# A nanobody against the YjdM C-terminal domain

The binder covers a target surface made of strands and loops, where a hydrophobic patch lies between a lysine-rich loop and an acidic one. The target is a bacterial YjdM C-terminal domain-containing protein, and the binder is a 124-residue nanobody. All structures are models, and every statement about binding is a prediction drawn from them rather than a measurement.

Target sequence: MWKDAHGNVLQDGDTVTLIKDLKVKGSSSVLKVGTKVKNIRLVEGDHDIDCRIDGFGSMQLKSEFVKKV

Starting nanobody: QVQLVESGGGLVQAGDSLRLACAASGITDSIEVMGWFRQAPGKEREYIARILRETGNTYYADSVKGRYTISRDNAKNTAYLQMNSLKPEDTANYYCAAERDYVYPRGQSPYDYWGQGTQVTVSS

Residues are numbered sequentially along each chain, without an antibody numbering scheme. At the start, binder V103 in CDR3 rests against target L22, L31, M59 and L61, while the CDR3 backbone hydrogen-bonds to target K23, K25, S58 and Q60. CDR1 and CDR2 reach target K20, K62, E64 and F65. Every mutation is in the binder, and each trial is made from and compared with the baseline, the best design so far.

## CDR2 and CDR3 across the target face

Trial 1, Y59K in CDR2, leaves predicted affinity about the same. The tyrosine only grazes target G45, whereas the lysine hydrogen-bonds to its backbone and forms a salt bridge with target D48. A positive charge suits this acidic region, but the loss of the bridge from binder E54 to target K20 may offset it. The baseline is unchanged.

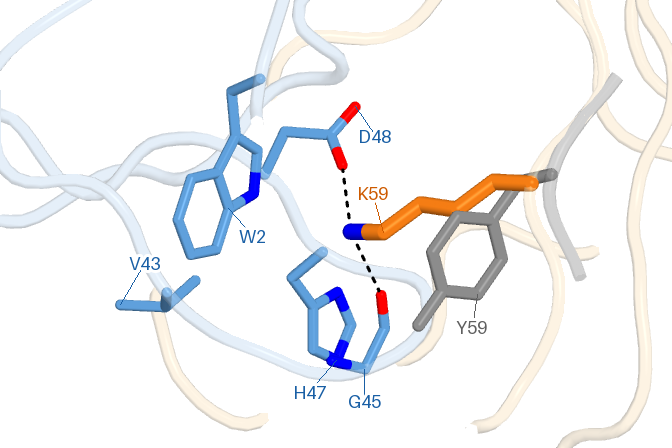
Y59K near target G45, H47 and D48, with the old side chain in gray, the new one in orange and target residues in blue. Each close-up shows one of several predicted models, with close polar atoms joined by dashes; the discussion ignores those that don't recur across predictions.

In trial 2, Y59K + Y104N + R106S + P110A is predicted to be tolerated, without displacing the baseline. Binder K59 again pairs with target D48. Binder N104 gives up contact with target K25, and binder S106 loses the salt bridge to target D50. Their backbone hydrogen bonds to target Q60 and S58 survive, which may explain the tolerance.

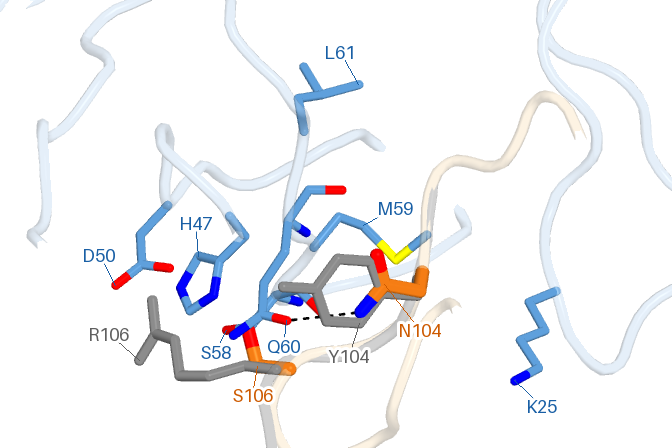
Y104N and R106S near target D50, S58 and Q60.

Trial 3, V103I, comes out level in the prediction and is not kept. Isoleucine retains the valine's contacts and extends them to target V24 and I53. The hydrophobic patch appears to have room for the extra carbon without rewarding it.

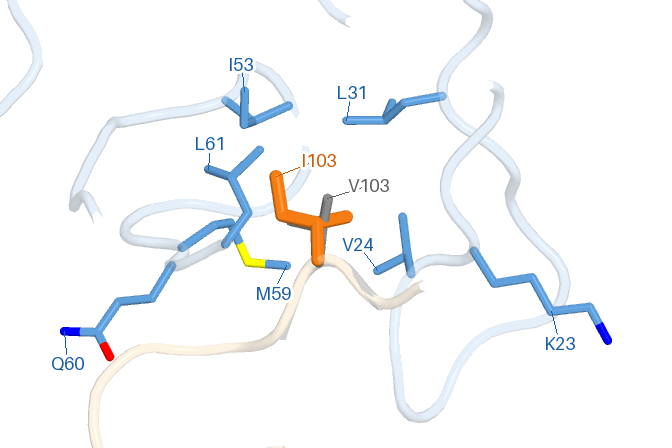
V103I among target V24, L31, I53, M59 and L61.

With N57L + R100G + D101P in trial 4, predicted affinity rises. Binder L57 lies against target A5 and E64, where asparagine hardly reached, and position 100 has no steady contact before or after. Binder P101 loses the aspartate's salt bridge to target K20, keeps touching K20 and F65, and adds a backbone hydrogen bond to target K23. Proline may help shape the loop, although no mutation is isolated. This design becomes the baseline.

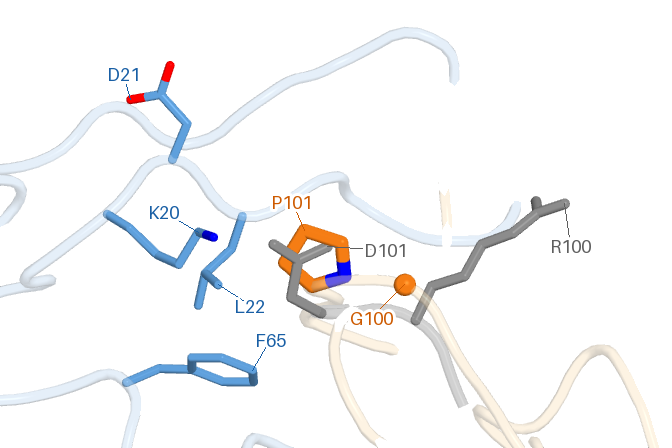
D101P and R100G near target K20, L22 and F65.

Trial 5, L52A + Y102K, is predicted to be advantageous, and both mutations are carried forward. Binder A52 keeps the leucine's contact with target E64 but loses F65, and binder K102 keeps target K23 but loses K25. Elsewhere, binder Y104 gains a hydrogen bond to target Q60, and CDR2 shifts against target W2 and K3. The mutated residues' own contacts do not explain the gain.

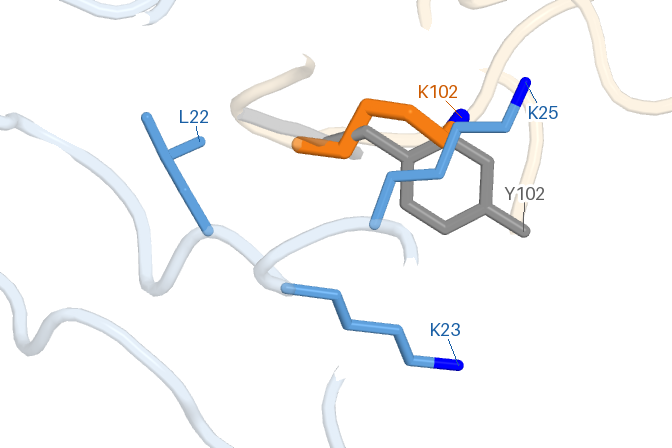
Y102K beside target L22, K23 and K25.

## CDR3 at the lysine-rich loop and hydrophobic patch

The modelled interface deteriorates in trial 6, K102Y + V103I, so the baseline stands. Tyrosine touches target K23 as lysine does, and isoleucine adds target I53. However, binder P101 leaves target F65, and CDR2 loses target W2 and K3.

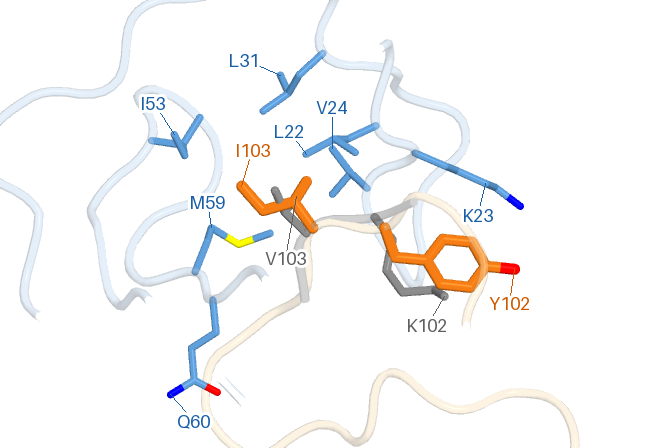
V103I and K102Y near target K23, V24, I53 and M59.

Trial 7, T55I + P101L + K102L + Y111F, also comes out behind in the prediction and is dropped. Binder I55 gains target E64 and binder L101 gains target K20 and L22, but binder L102 only skims the surface and F111 has no steady partner. Binder E32 loses its salt bridge to target K20. Added hydrophobicity seems a poor match for this charged rim, though the individual effects are unresolved.

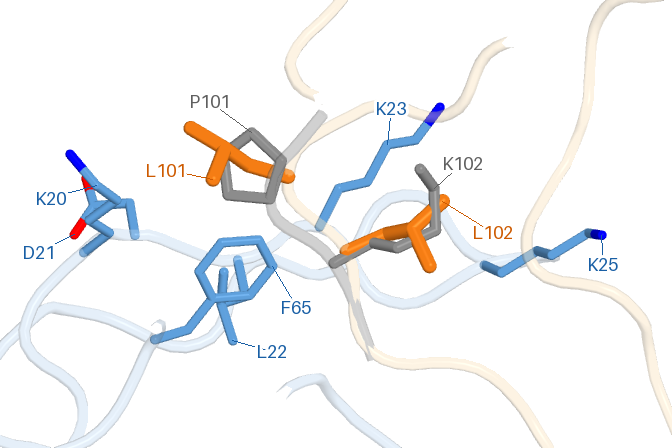
P101L and K102L near target K20, L22, K23 and F65.

In trial 8, V103I alone leaves predicted affinity essentially unchanged and is not retained. It again adds target I53, while CDR2 again loses target W2 and K3. By comparison, the decline in trial 6 probably reflects K102Y, alone or together with the isoleucine.

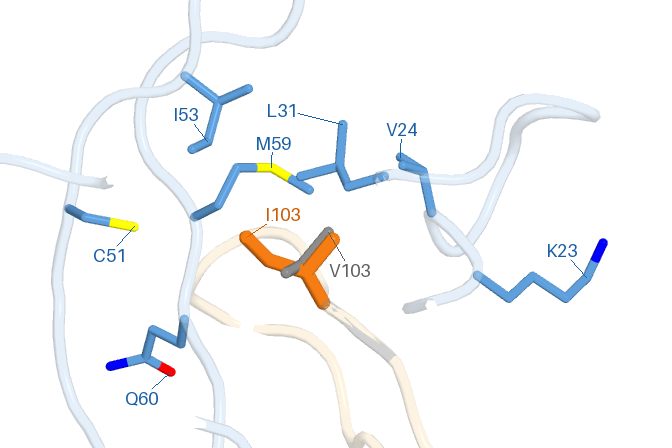
V103I near target V24, L31, C51 and I53.

Predicted affinity falls steeply in trial 9, Y104V + P105S + P110V, which is discarded. Binder V104 keeps its backbone bond to target Q60 but loses the tyrosine's other hydrogen bonds, to target D48 and Q60, and its contact with target L61. Binder S105 gives up the proline's fit against target M59, and position 110 remains peripheral. Because asparagine at 104 is tolerated in trial 2, losing the ring is unlikely to be the whole explanation.

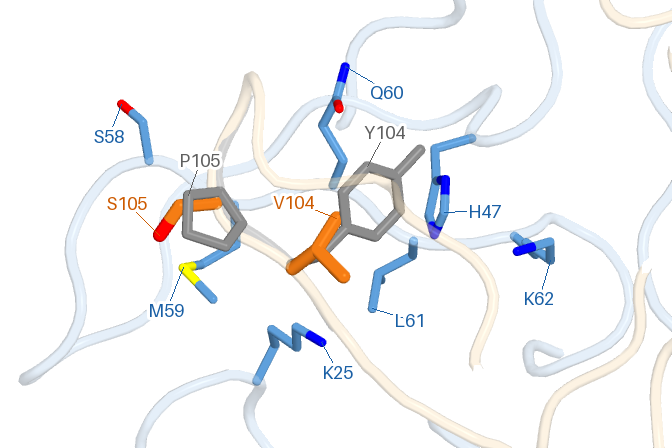
Y104V and P105S near target K25, H47, M59 and Q60.

## CDR2 at the acidic loop, with CDR3 alongside

Trial 10, R50Y + L57P + P110V, is predicted to be severely damaging and is set aside. The model cannot place this binder reliably, so its new contacts are unknown. In the baseline, binder R50 bridges to target D48 and E64 and bonds to the backbone of target D46 and H47. Tyrosine cannot supply that charge, and proline may distort CDR2. P110V is also shared with trial 9, so the cause remains uncertain.

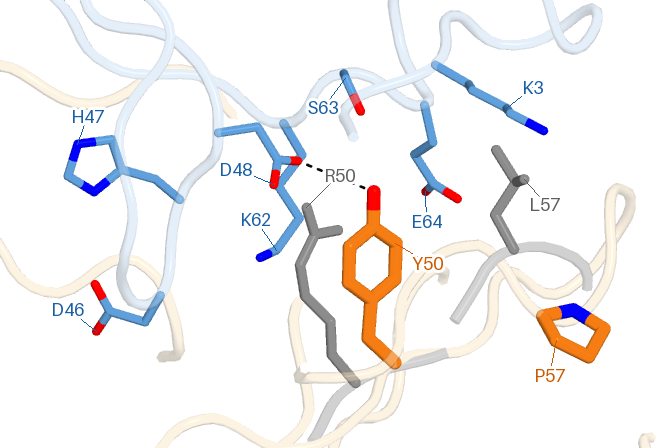
R50Y and L57P near target K3, D46, D48 and E64.

In trial 11, Y59K + V103I + P105R + R106N, the modelled interface improves, giving a new baseline. Binder K59 trades the tyrosine's contacts with target W2, K3 and H47 for salt bridges to target D48 and E64, and binder I103 reaches target I53. Binder R105 keeps target M59 and adds a hydrogen bond to the backbone of target F56. Binder N106 replaces the bridge to target D50 with a hydrogen bond to target Q60. Y59K and V103I are each neutral alone in earlier trials, so the gain may come from positions 105 and 106 or from the combination.

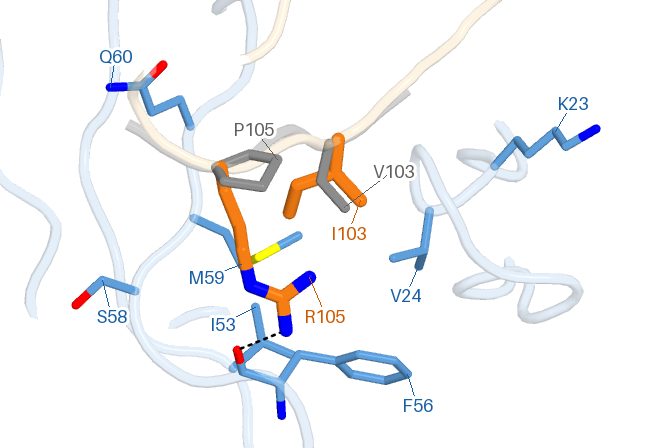
V103I and P105R near target I53, F56, S58 and M59.

Trial 12, K59Y + E99D + K102Y + P110D, ties with the baseline in the prediction and is not adopted. Binder Y59 exchanges its salt bridges for hydrogen bonds to the backbone of target K3 and E64. Binder D99 pairs with target K25 instead of K62, and binder D110 gains a backbone-mediated bond to target K25. Binder Y102 touches the same residues as lysine. These exchanges appear to balance.

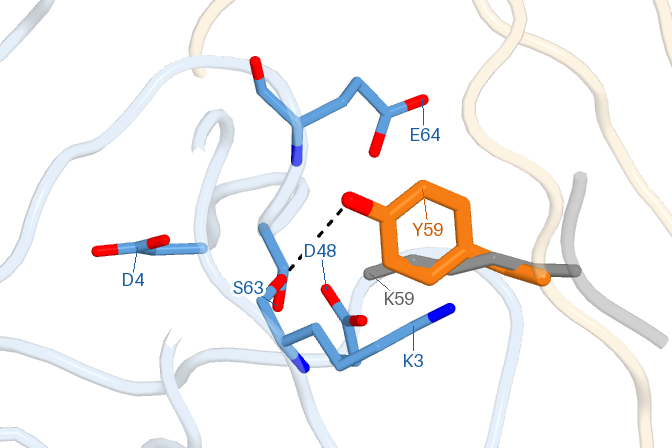
K59Y near target K3, D48, S63 and E64.

## The CDR3 tip and its flanks

Trial 13, E54T + P101D + I103S + Y104F, comes out far behind in the prediction and is discarded. Binder T54 loses the salt bridge to target K20, binder D101 forms one but leaves target F65, and binder F104 leans on target K25 rather than Q60. Binder S103 retains its backbone bonds but touches only target L22 in the patch. A small polar residue among hydrophobic neighbours is a plausible contributor.

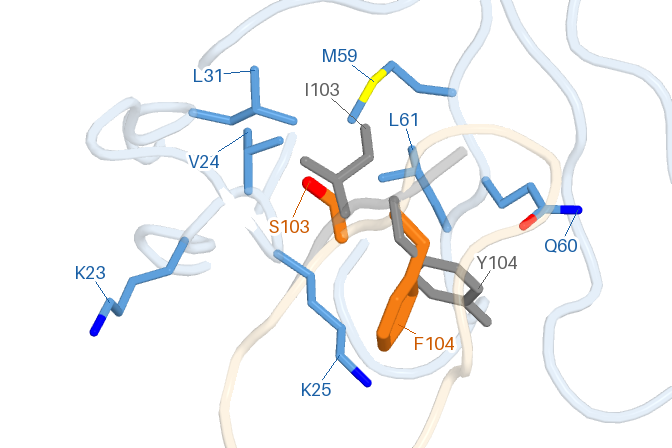
I103S and Y104F near target K25, L31, M59, Q60 and L61.

With V33T + K102Y + I103V in trial 14, predicted affinity falls, and the baseline stays. Binder T33 in CDR1 trades contact with target K62 and F65 for a hydrogen bond to target E64. Binder V103 loses target L22 and I53, while Y102 keeps the lysine's partners. Since valine and isoleucine are interchangeable earlier, the lost nonpolar contact at position 33 may matter.

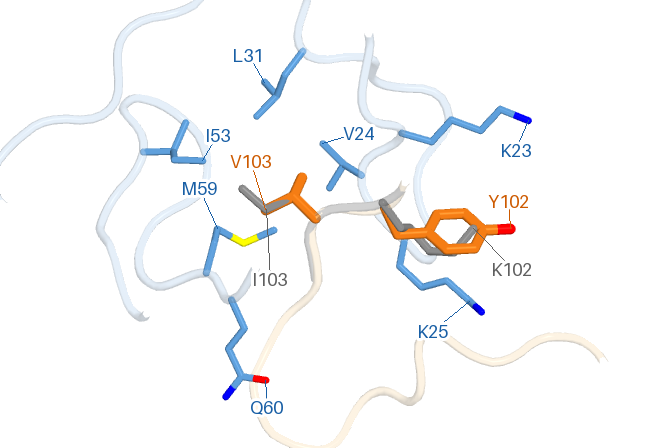
I103V and K102Y near target K23, K25, L31 and I53.

Trial 15, I103G, is predicted to be damaging and is not kept. The backbone bonds to target K23 and K25 remain, but all contact with target L22, V24, L31, I53, M59 and L61 through this side chain disappears. This single mutation is the clearest evidence that the patch needs filling, although glycine may also loosen the loop.

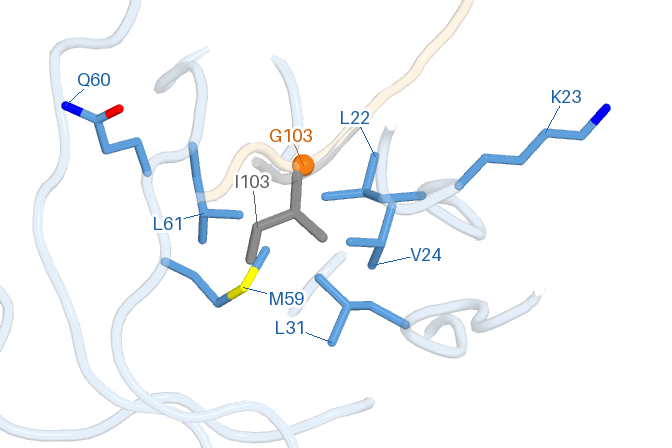
I103G near target L22, V24, L31, M59 and L61.

Predicted affinity holds steady in trial 16, K102Y + N106R + P110G, as does the baseline. Binder Y102 still touches target K23 and K25, and binder G110 gains a backbone-mediated bond to K25. Binder R106 swaps target Q60 for target D50 and S58, while binder K59 loses its salt bridges. Together with trial 12, this suggests that any cost of tyrosine at 102 depends on context.

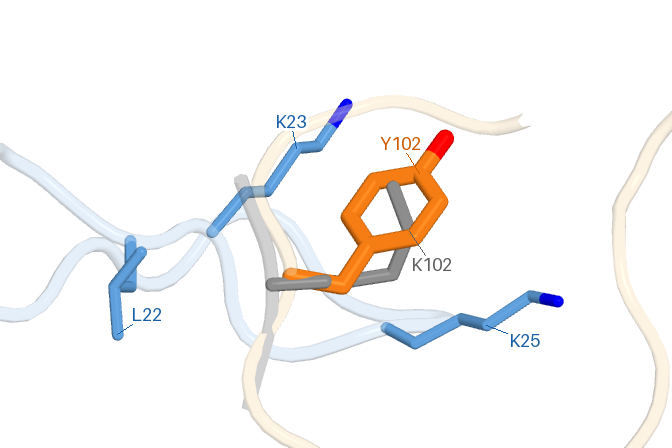
K102Y beside target L22, K23 and K25.

## CDR1 and the interface rim

Trial 17, E32K, comes out ahead in the prediction and becomes the baseline. Lysine touches target K20 and F65 as glutamate does, but places a like charge near K20, so local chemistry does not explain the gain. The benefit may be indirect: binder K59 loses target S63 and E64 but settles against target E44 and bonds to the backbone of target V43 and G45.

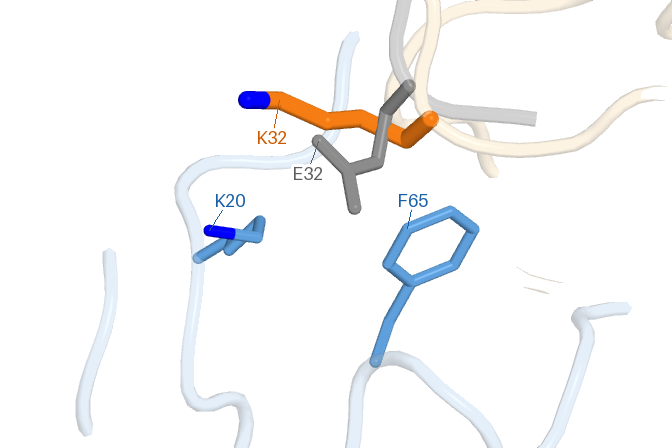
E32K beside target K20 and F65.

In trial 18, K102R + N106H + Y111K, the modelled interface deteriorates, and none is retained. Binder H106 keeps the hydrogen bond to target Q60, but binder R102 moves from target K25 to the like-charged K23. Binder K111 replaces a hydrogen bond to target D46 with a salt bridge, while approaching target K62. Repulsion may contribute, as may the loss of binder K59's contacts with target V43 and E44.

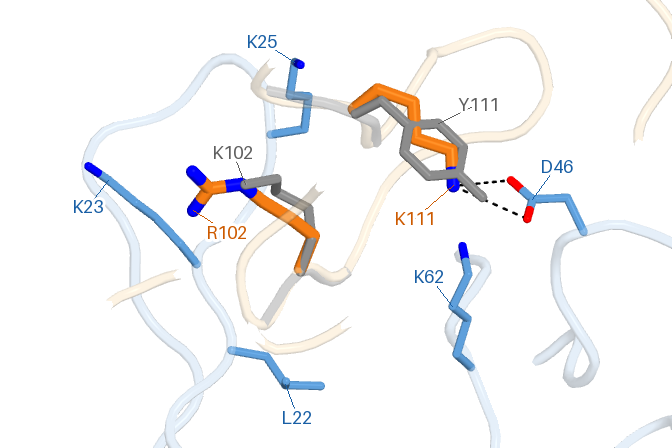
K102R and Y111K near target K23, K25, D46 and K62.

Trial 19, V33I + K59R + Y104W + R105K, lowers predicted affinity and is dropped. Binder I33 adds target E64, binder W104 adds target H47 and L61, and binder K105 preserves the arginine's contacts. Binder R59 keeps the bridge to target D48 but loses the backbone bonds to target V43, G45 and H47. Arginine may fit this loop less well than lysine, though it is not tested alone.

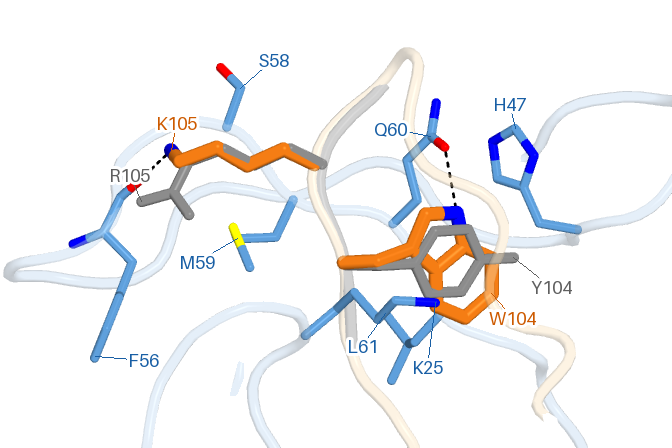
Y104W and R105K near target H47, F56, M59, Q60 and L61.

## What the target wants

The best design is that of trial 17, which carries E32K + L52A + N57L + Y59K + R100G + D101P + Y102K + V103I + P105R + R106N. Its interface is confidently modelled, and its predicted affinity is far above that of the start.

Final nanobody: QVQLVESGGGLVQAGDSLRLACAASGITDSIKVMGWFRQAPGKEREYIARIARETGLTKYADSVKGRYTISRDNAKNTAYLQMNSLKPEDTANYYCAAEGPKIYRNGQSPYDYWGQGTQVTVSS

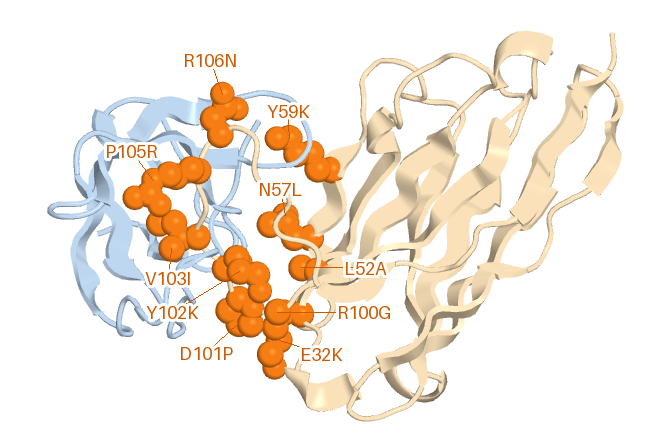
The final complex, with the target in pale blue, the binder in pale orange and side chains that differ from the start as orange spheres.

The predictions favor isoleucine or valine at binder position 103, filling the patch around target L22, V24, L31, M59 and L61. Around it, the backbone of binder residues 101, 103 and 104 pairs with target K23, K25 and Q60. The best design has proline at 101, tyrosine at 104 and a side chain at 105 that covers target M59, while position 106 accepts several polar residues.

At the acidic loop, the predictions favor binder R50 and K59 facing target D48, with the lysine also bonding to the loop's backbone, although tyrosine at 59 is workable. Near target F65, they favor lysine over glutamate at binder position 32 and, less certainly, valine at 33.

The clearest thing to avoid is a tiny side chain at binder position 103. Removing the charge of binder R50, putting proline at 57 or valine at 110, and shrinking 104 and 105 together all accompany large predicted losses, though only in combinations. An added salt bridge or extra hydrophobic contact at the rim does not by itself ensure higher predicted affinity.